# Mutating a minibinder against an aryl-sulfate sulfotransferase

The target is a protein from Alphaproteobacteria annotated as an aryl-sulfate sulfotransferase, possibly one domain of it. Its binding site combines a stretch of strand with neighbouring helices and a short loop.

Target sequence: METAALAPVLDRRPIKRSVTIAGHATSISLEPMFWQGLQALAQEQGRSLASLVAAIDRIRGDNGLPSAIRQVLYARASERSEKRFSALSPIEPGSPPDH

Starting binder, 83 residues: SKKKREKIERNAEFLVEIAEEAIKNKIKPSIDPDELSITYDDGGRIIIGDDDDDEDDIIEAYKEAIKIAKEEGLDEIYNLLTS

Folding the sequences together gives this model.
């Protein structure tokens, strides 16, 4: 992979927004792709963006909140990619097609 | 500056997007133009502006959000922003 092919992914600086969690405002800096991922996940779950962030905050354990968010979104993206890749699997091991 | 204008437009787009998403999910939003924030009837709140934005940046982002809603025919969002 040429280094130039990486540039579009890295041309997005973190965006800082404040989210109120349990009555306390918390500042979160995330790259646009992660804000967009949160929006999509909130839409899938039928909940507000703020409510989704609060839910992740409740389960994050020792992770910082931005780290927990990125991990959740990465895991979601990986699962979606695996499902798409598995649907395109061409050949079964150990039994090639024969005429 | 070009970077300041890009941030204003990005913030305006985000506000419109998350307000529209809330309405689609039947979650009533309330918008505060003075700090460019959205509050949901589930008690959550997101403040879109930050401490790098001055008052003019916030005003411009709000105006841009209204323009986006009008141009895209998002009548419910437009009414929310102008009421």
């Amino acid at each position: 992979m040429e280094t130039a092919a990486l540039a579009p992914v890295l041309d997005r600086r973190p965006i800082k927004r404040s989210v109120t969690i349990a009555g306390h405002a918390t500042s979160i800096s995330l790259e646009p792709m992660f804000w967009q991922g949160l929006q999509a996940l909130a839409q899938e779950q039928g909940r507000s963006l703020a409510s989704l962030v609060a839910a992740i905050d409740r389960i994050r354990g020792d992770n910082g909140l931005p780290s927990a968010i990125r991990q959740v979104l990465y895991a979601r993206a990986s699962e979606r990619s695996e499902k798409r890749f598995s649907a395109l699997s061409p050949i079964e091991p150990g039994s090639p097609p024969d005429h | 500056s070009k970077k300041k204008r890009e941030k204003i437009e990005r913030n305006a787009e985000f506000l419109v997007e998350i307000a529209e998403e809330a309405i689609k999910n039947k979650i009533k939003p309330s918008i505060d133009p003075d700090e460019l924030s959205i509050t949901y009837d589930d008690g959550g709140r997101i403040i879109i502006g930050d401490d790098d934005d001055d008052e003019d940046d916030i005003i411009e982002a709000y105006k841009e959000a209204i323009k986006i809603a009008k141009e895209e025919g998002l009548d419910e969002i437009y009414n929310l922003l102008t009421s």

On the target, the strand runs from I15 to T20, the helices contribute P32, W35, Q39, Q43, L49 and A50, and the loop spans G46 to S48. The binder lays its first helix across this surface and pairs its third strand with the target's strand. All structures and outcomes here come from computation, not from experiment.

Each step mutates the parent sequence, meaning the best design so far. Residues belong to the binder unless marked as the target's.

Step 1. Against the target, the I46L and D50N variant is predicted to perform worse than the parent sequence. I46, on the third strand, rests against target V19, L49 and A50, whereas leucine meets target R17 instead. In the helix, F14 and E17 lose contact with target Q39, and F14 with target L49. Loop position 50 only grazes target K16 either way. Altered packing or the lost negative charge could be responsible, and neither mutation is kept.

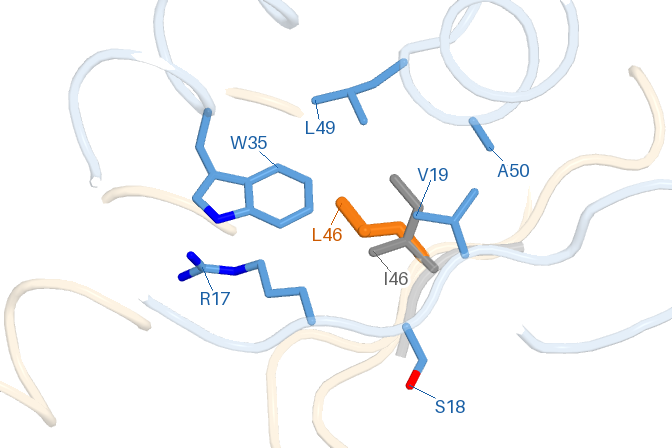
I46L, with the old side chain gray, the new one orange and target residues, including R17, V19, L49 and A50, blue. The close-ups each come from a single predicted structure, whose polar contacts are dashed; the discussion ignores those that don't recur across predictions.

Step 2. What I46T does to predicted binding is reduce it sharply. The variant cannot be placed reliably on the target and is dropped. Threonine keeps the branched shape that suits a strand but is smaller and more polar, so this parent sequence may depend on hydrophobic contact with target V19, L49 and A50.

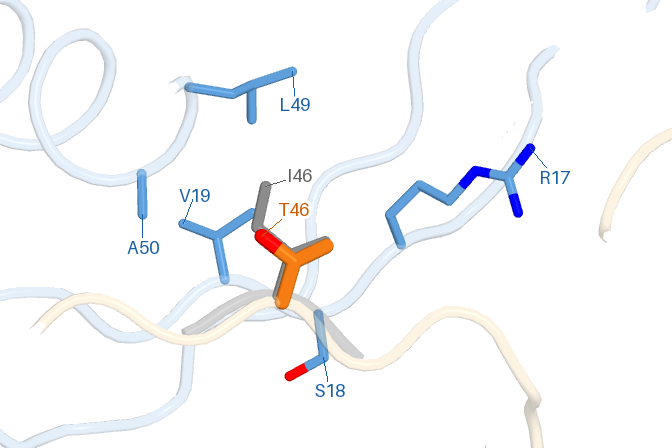
I46T beside target V19, L49 and A50.

Step 3. If the binder undergoes F14I, I27N, R45K and I48F, its complex is expected to form far less readily. In the parent sequence, F14 nestles among target R17, W35, Q39 and L49, and I27 leans on the target's loop. R45 pairs through its backbone with target T20, while I48 skims target K16 and R17. The variant yields no dependable arrangement to show which change matters, and all are discarded.

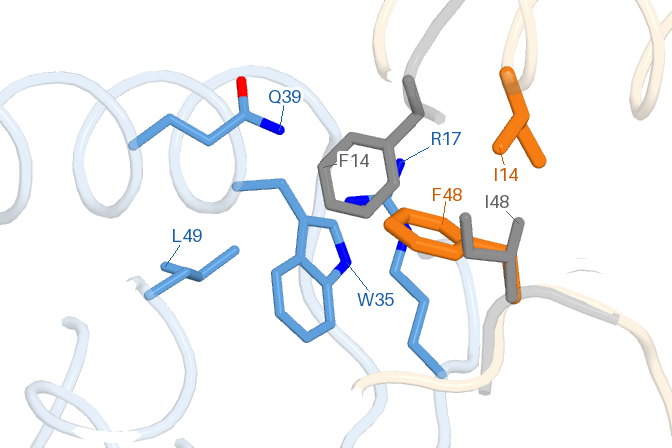
F14I and I48F with target R17, W35, Q39 and L49.

Step 4. With R10Y and E21N, both in the first helix, predicted affinity increases. Tyrosine keeps arginine's contact with target I15 and also reaches target P32, hydrogen bonding to its backbone. Position 21 trades a hydrogen bond with target Q39 for one with the backbone of target R47, and now touches target Q43. An aromatic ring suits isoleucine and proline neighbours, and an amide suits exposed backbone, so either may help, although F14 and E17 lose their contacts with target Q39. Both mutations are carried forward.

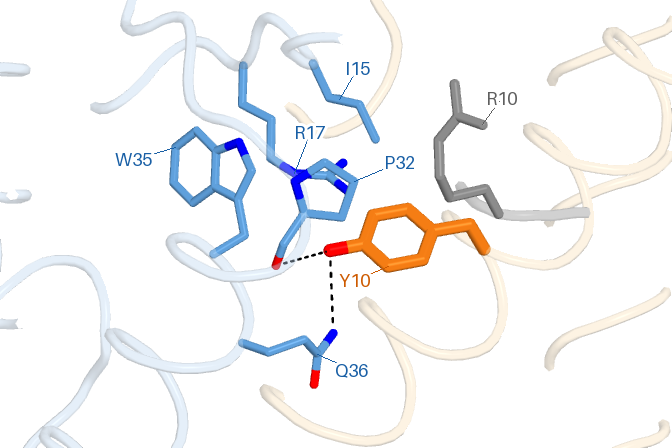
R10Y near target I15, P32 and W35.

Step 5. If the binder takes on E6Q, I18D, R45K and I46T, its modelled engagement with the target is enhanced. In the helix, Q6 loses a faint contact with target R12, and D18 only brushes target Q39, which F14 and E17 now touch again. K45 keeps the backbone bond to target T20, and T46 retains only target L49. The hydrogen bonds gained in step 4 disappear, so the contacts do not readily explain the improvement. All four mutations are kept, including the I46T that was so costly alone, which suggests that its effect depends on the surrounding sequence.

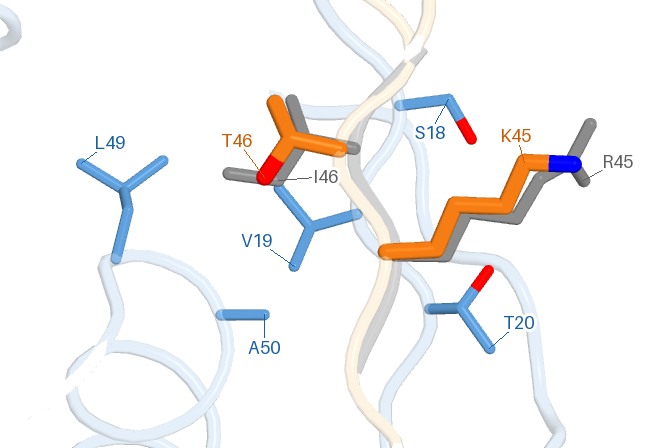
I46T and R45K with target V19, T20, L49 and A50.

Step 6. The D18P variant is predicted to perform far worse than the parent sequence. Proline sits closer against target Q39, and some contacts appear elsewhere, but F14 loses its hydrogen bond to target Q39, N21 leaves target Q43 and I27 leaves target S48. Proline lacks the backbone NH that a helix needs, so it probably distorts this one. D18 stays.

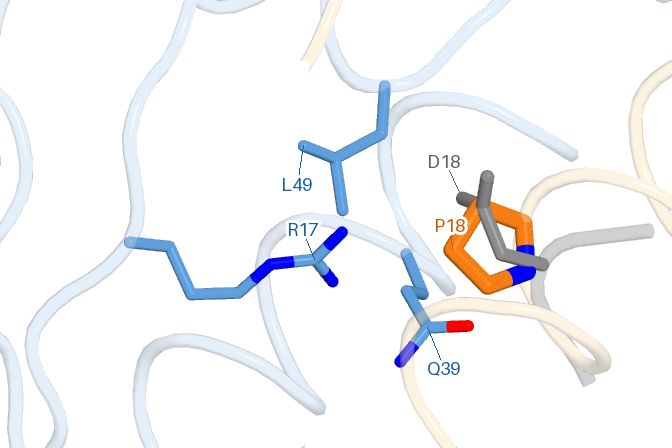
D18P near target R17, Q39 and L49.

Step 7. The computed effect of N11Q, D42Y, K45S and I47D is to reduce binding greatly, leaving no trustworthy model of the complex. Beforehand, N11 hydrogen bonds to target R17 and loop residue D42 to target S48, while K45 and I47 pair with target T20 and S18. A bulky ring at 42 or an aspartate, a poor strand former, at 47 could disturb this, but neither is tested alone. The set is dropped.

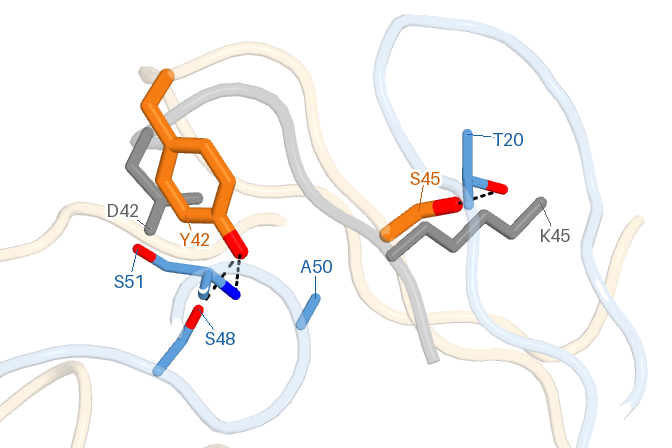
D42Y and K45S with target T20, S48, A50 and S51.

Step 8. After N21H, N25Y, D42V and K45Q, the complex is predicted to form much less readily. N21 and N25 ordinarily lie against target Q43 and G46, where larger rings may not fit. Valine cannot reproduce the side-chain hydrogen bond from D42 to target S48, though glutamine could in principle keep the backbone pairing with target T20. These remain guesses because the variant's placement is uncertain, and the parent sequence stands.

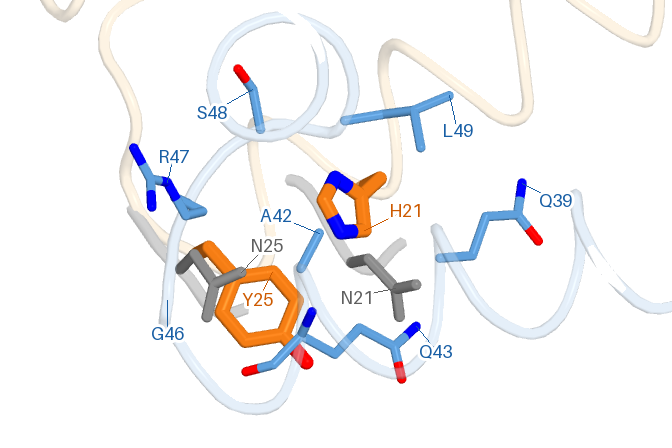
N21H and N25Y beside target Q39, Q43, G46 and R47.

Step 9. With F14I alone, predicted affinity falls steeply, and no convincing bound structure emerges. Phenylalanine spans target R17, W35, Q39 and L49. Isoleucine is also hydrophobic, but it is shorter and branches near the backbone, so it probably cannot fill the same space. This mutation could by itself account for step 3, and F14 is retained.

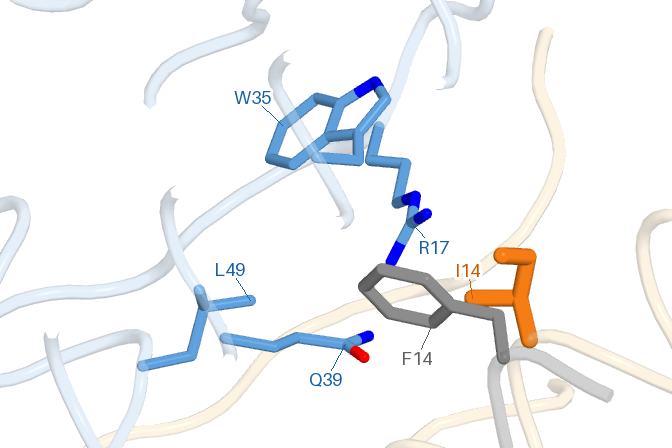
F14I among target R17, W35, Q39 and L49.

Step 10. If the binder takes on Y40A and D42S, its engagement is expected to be severely impaired. Y40, on the second strand, covers target S48 and A50, and D42 hydrogen bonds to that same serine. Shortening both plausibly removes the hold on this patch, although their shares cannot be separated. The variant finds no clear position and is set aside.

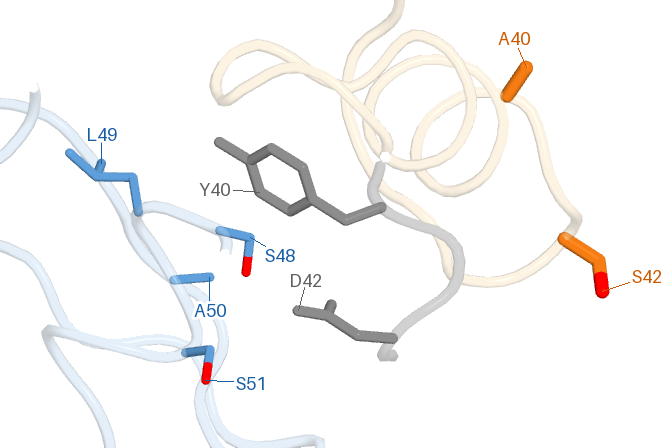
Y40A and D42S laid onto the parent's pose, with target S48, L49, A50 and S51.

Step 11. The variant carrying Y10Q, E17H, I27Y and D51R performs far worse in the prediction. Q10 keeps target I15 but loses target P32, H17 hardly reaches target Q39, and T46 leaves target L49. Y27 adds a hydrogen bond to the backbone of target G46. Reversing the charge at loop position 51 breaks its salt bridge with target K16, although D50 forms one instead. New contacts evidently need not mean a better design, and none of these mutations is kept.

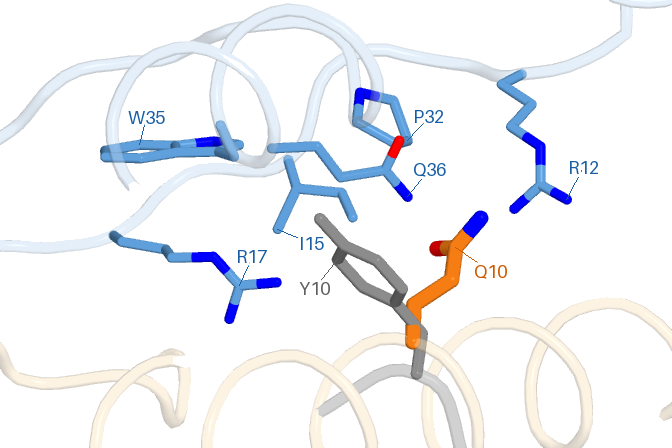
Y10Q near target I15, P32 and W35.

Step 12. Together, F14I, N21E, N25K and K45I greatly reduce predicted binding and are rejected. The model no longer settles on a bound arrangement. Losing the ring at 14 may be enough, as in step 9, so little can be learned about the new charges facing target Q43 and G46, or about isoleucine opposite target T20.

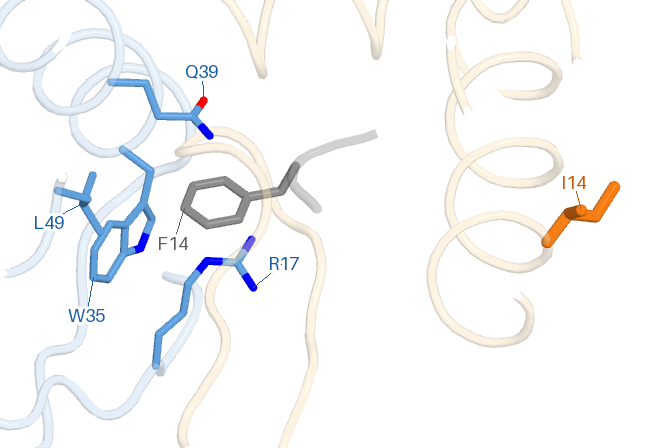
F14I laid onto the parent's pose, with target R17, W35, Q39 and L49.

Step 13. If the binder undergoes P29M, its complex is predicted to form more readily. Neither residue at this first-strand position keeps contact with the target. Elsewhere, N21, N25 and D42 gain hydrogen bonds to the target backbone at R47, Q43 and S48, respectively. Meanwhile Y10 leaves target P32, I27 leaves target S48, and F14 loses its hydrogen bond to target Q39. The benefit seems indirect, perhaps because replacing proline lets the strand relax and the binder settle differently. M29 joins the parent sequence.

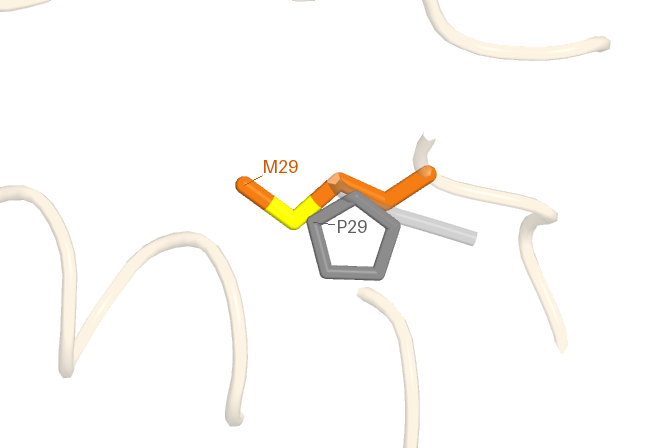
P29M, with no target residue near enough to be drawn.

Step 14. With N21S and K45I, computed affinity drops heavily, and the binding geometry becomes uncertain. Serine may be too short to replace N21 against target Q43 and the backbone of target R47. Isoleucine changes the shape and charge of the residue paired with target T20. Either could be at fault, and both are discarded.

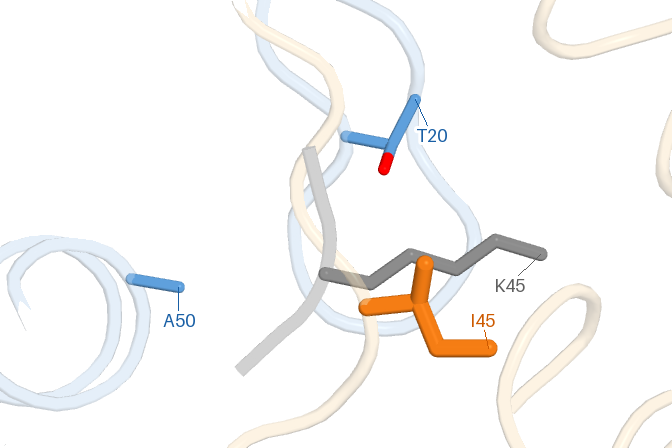
K45I beside target T20 and A50.

Step 15. If the binder takes on K45S, its predicted engagement is essentially preserved. Like lysine, serine touches target T20 and hydrogen bonds to it backbone to backbone, an interaction that needs neither a long side chain nor a charge. This hints that the loss in step 7 comes from the other mutations. With no clear gain, K45 stays.

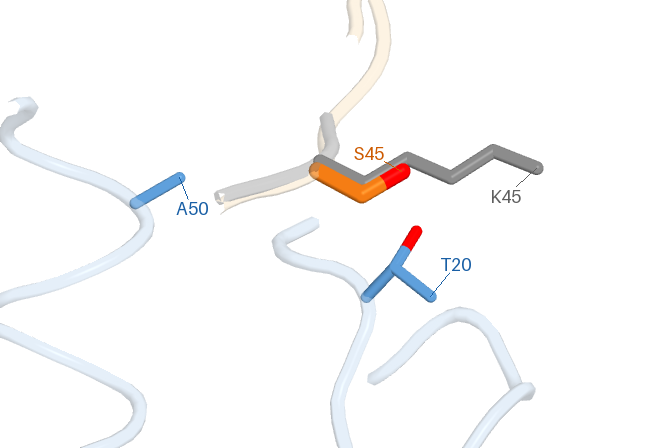
K45S beside target T20 and A50.

Step 16. Against the target, the N25T and Y40V variant is expected to perform far worse than the parent sequence. N25 hydrogen bonds to the backbone of target Q43 and touches target G46, while Y40 rests on target S48. The short, branched replacements may not reach these partners, but there is no reliable structure to check. Neither is kept.

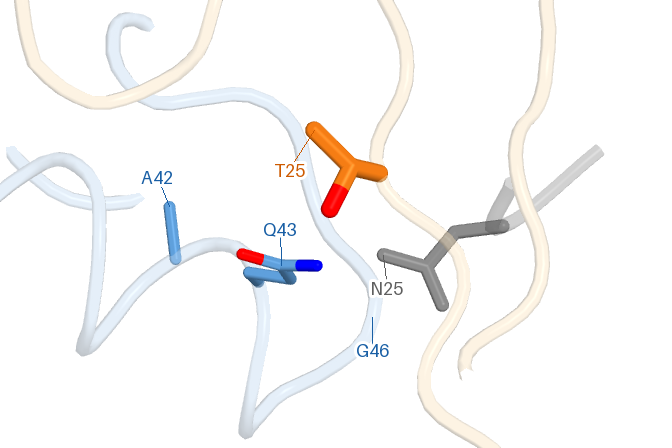
N25T laid onto the parent's pose, with target A42, Q43 and G46.

Step 17. What F14M does to modelled binding is weaken it greatly. Methionine retains target R17 but gives up target W35, Q39 and L49. N11 and N21 lose their hydrogen bonds, and a new salt bridge from D18 to target R17 does not make up the difference. A flexible hydrophobic chain appears to be no substitute for the broad, flat ring, so F14 remains.

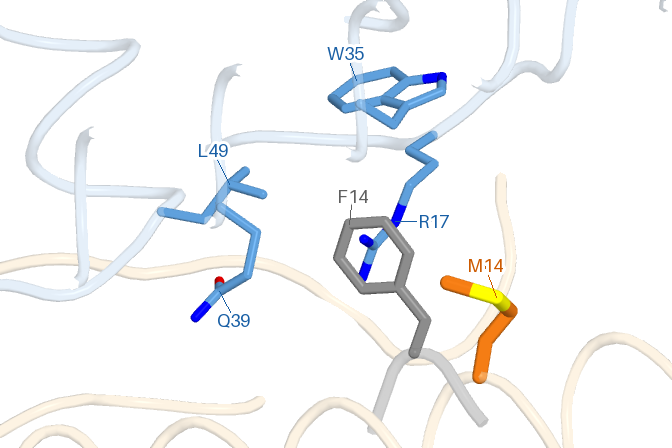
F14M among target R17, W35, Q39 and L49.

The best design is the one from step 13, which carries E6Q, R10Y, I18D, E21N, P29M, R45K and I46T. It is predicted to bind far better than the starting binder, and its interface is modelled with confidence.

Final sequence: SKKKRQKIEYNAEFLVEDAENAIKNKIKMSIDPDELSITYDDGGKTIIGDDDDDEDDIIEAYKEAIKIAKEEGLDEIYNLLTS

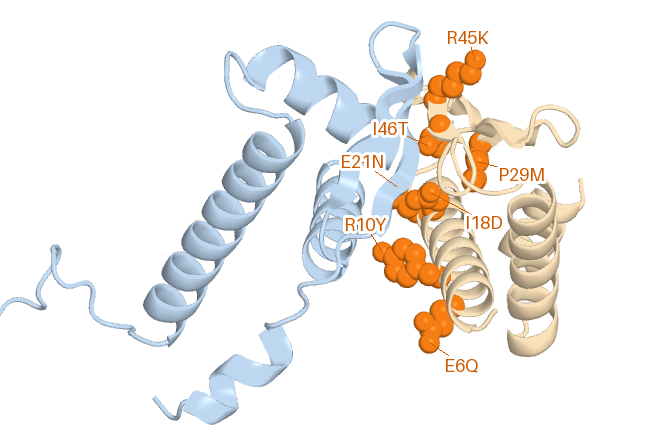
The final complex, with the target pale blue, the binder pale orange and side chains that differ from the start as orange spheres.

The predictions most clearly favor phenylalanine at binder position 14, set among target R17, W35, Q39 and L49. Along the same helix, the favored design has tyrosine at 10 against target I15, and asparagines at 11, 21 and 25 that hydrogen bond to target R17 and the backbone of target R47 and Q43. Aromatic Y40 and the hydrogen bond acceptor D42 hold target S48. Apart from F14, these preferences are tentative because they rest on grouped mutations.

Along the target's strand, the models favor backbone pairing, from K45 to target T20 and from G49 to target S18, with acidic D50 and D52 facing target K16. Position 45 accepts lysine or serine, threonine at 46 works only in some sequence contexts, and methionine is preferred to proline at 29, away from the interface. The predictions argue against an aliphatic replacement for F14 or a proline within the first helix and, less certainly, against shrinking Y40, replacing D42 or exchanging the asparagines at 21 and 25.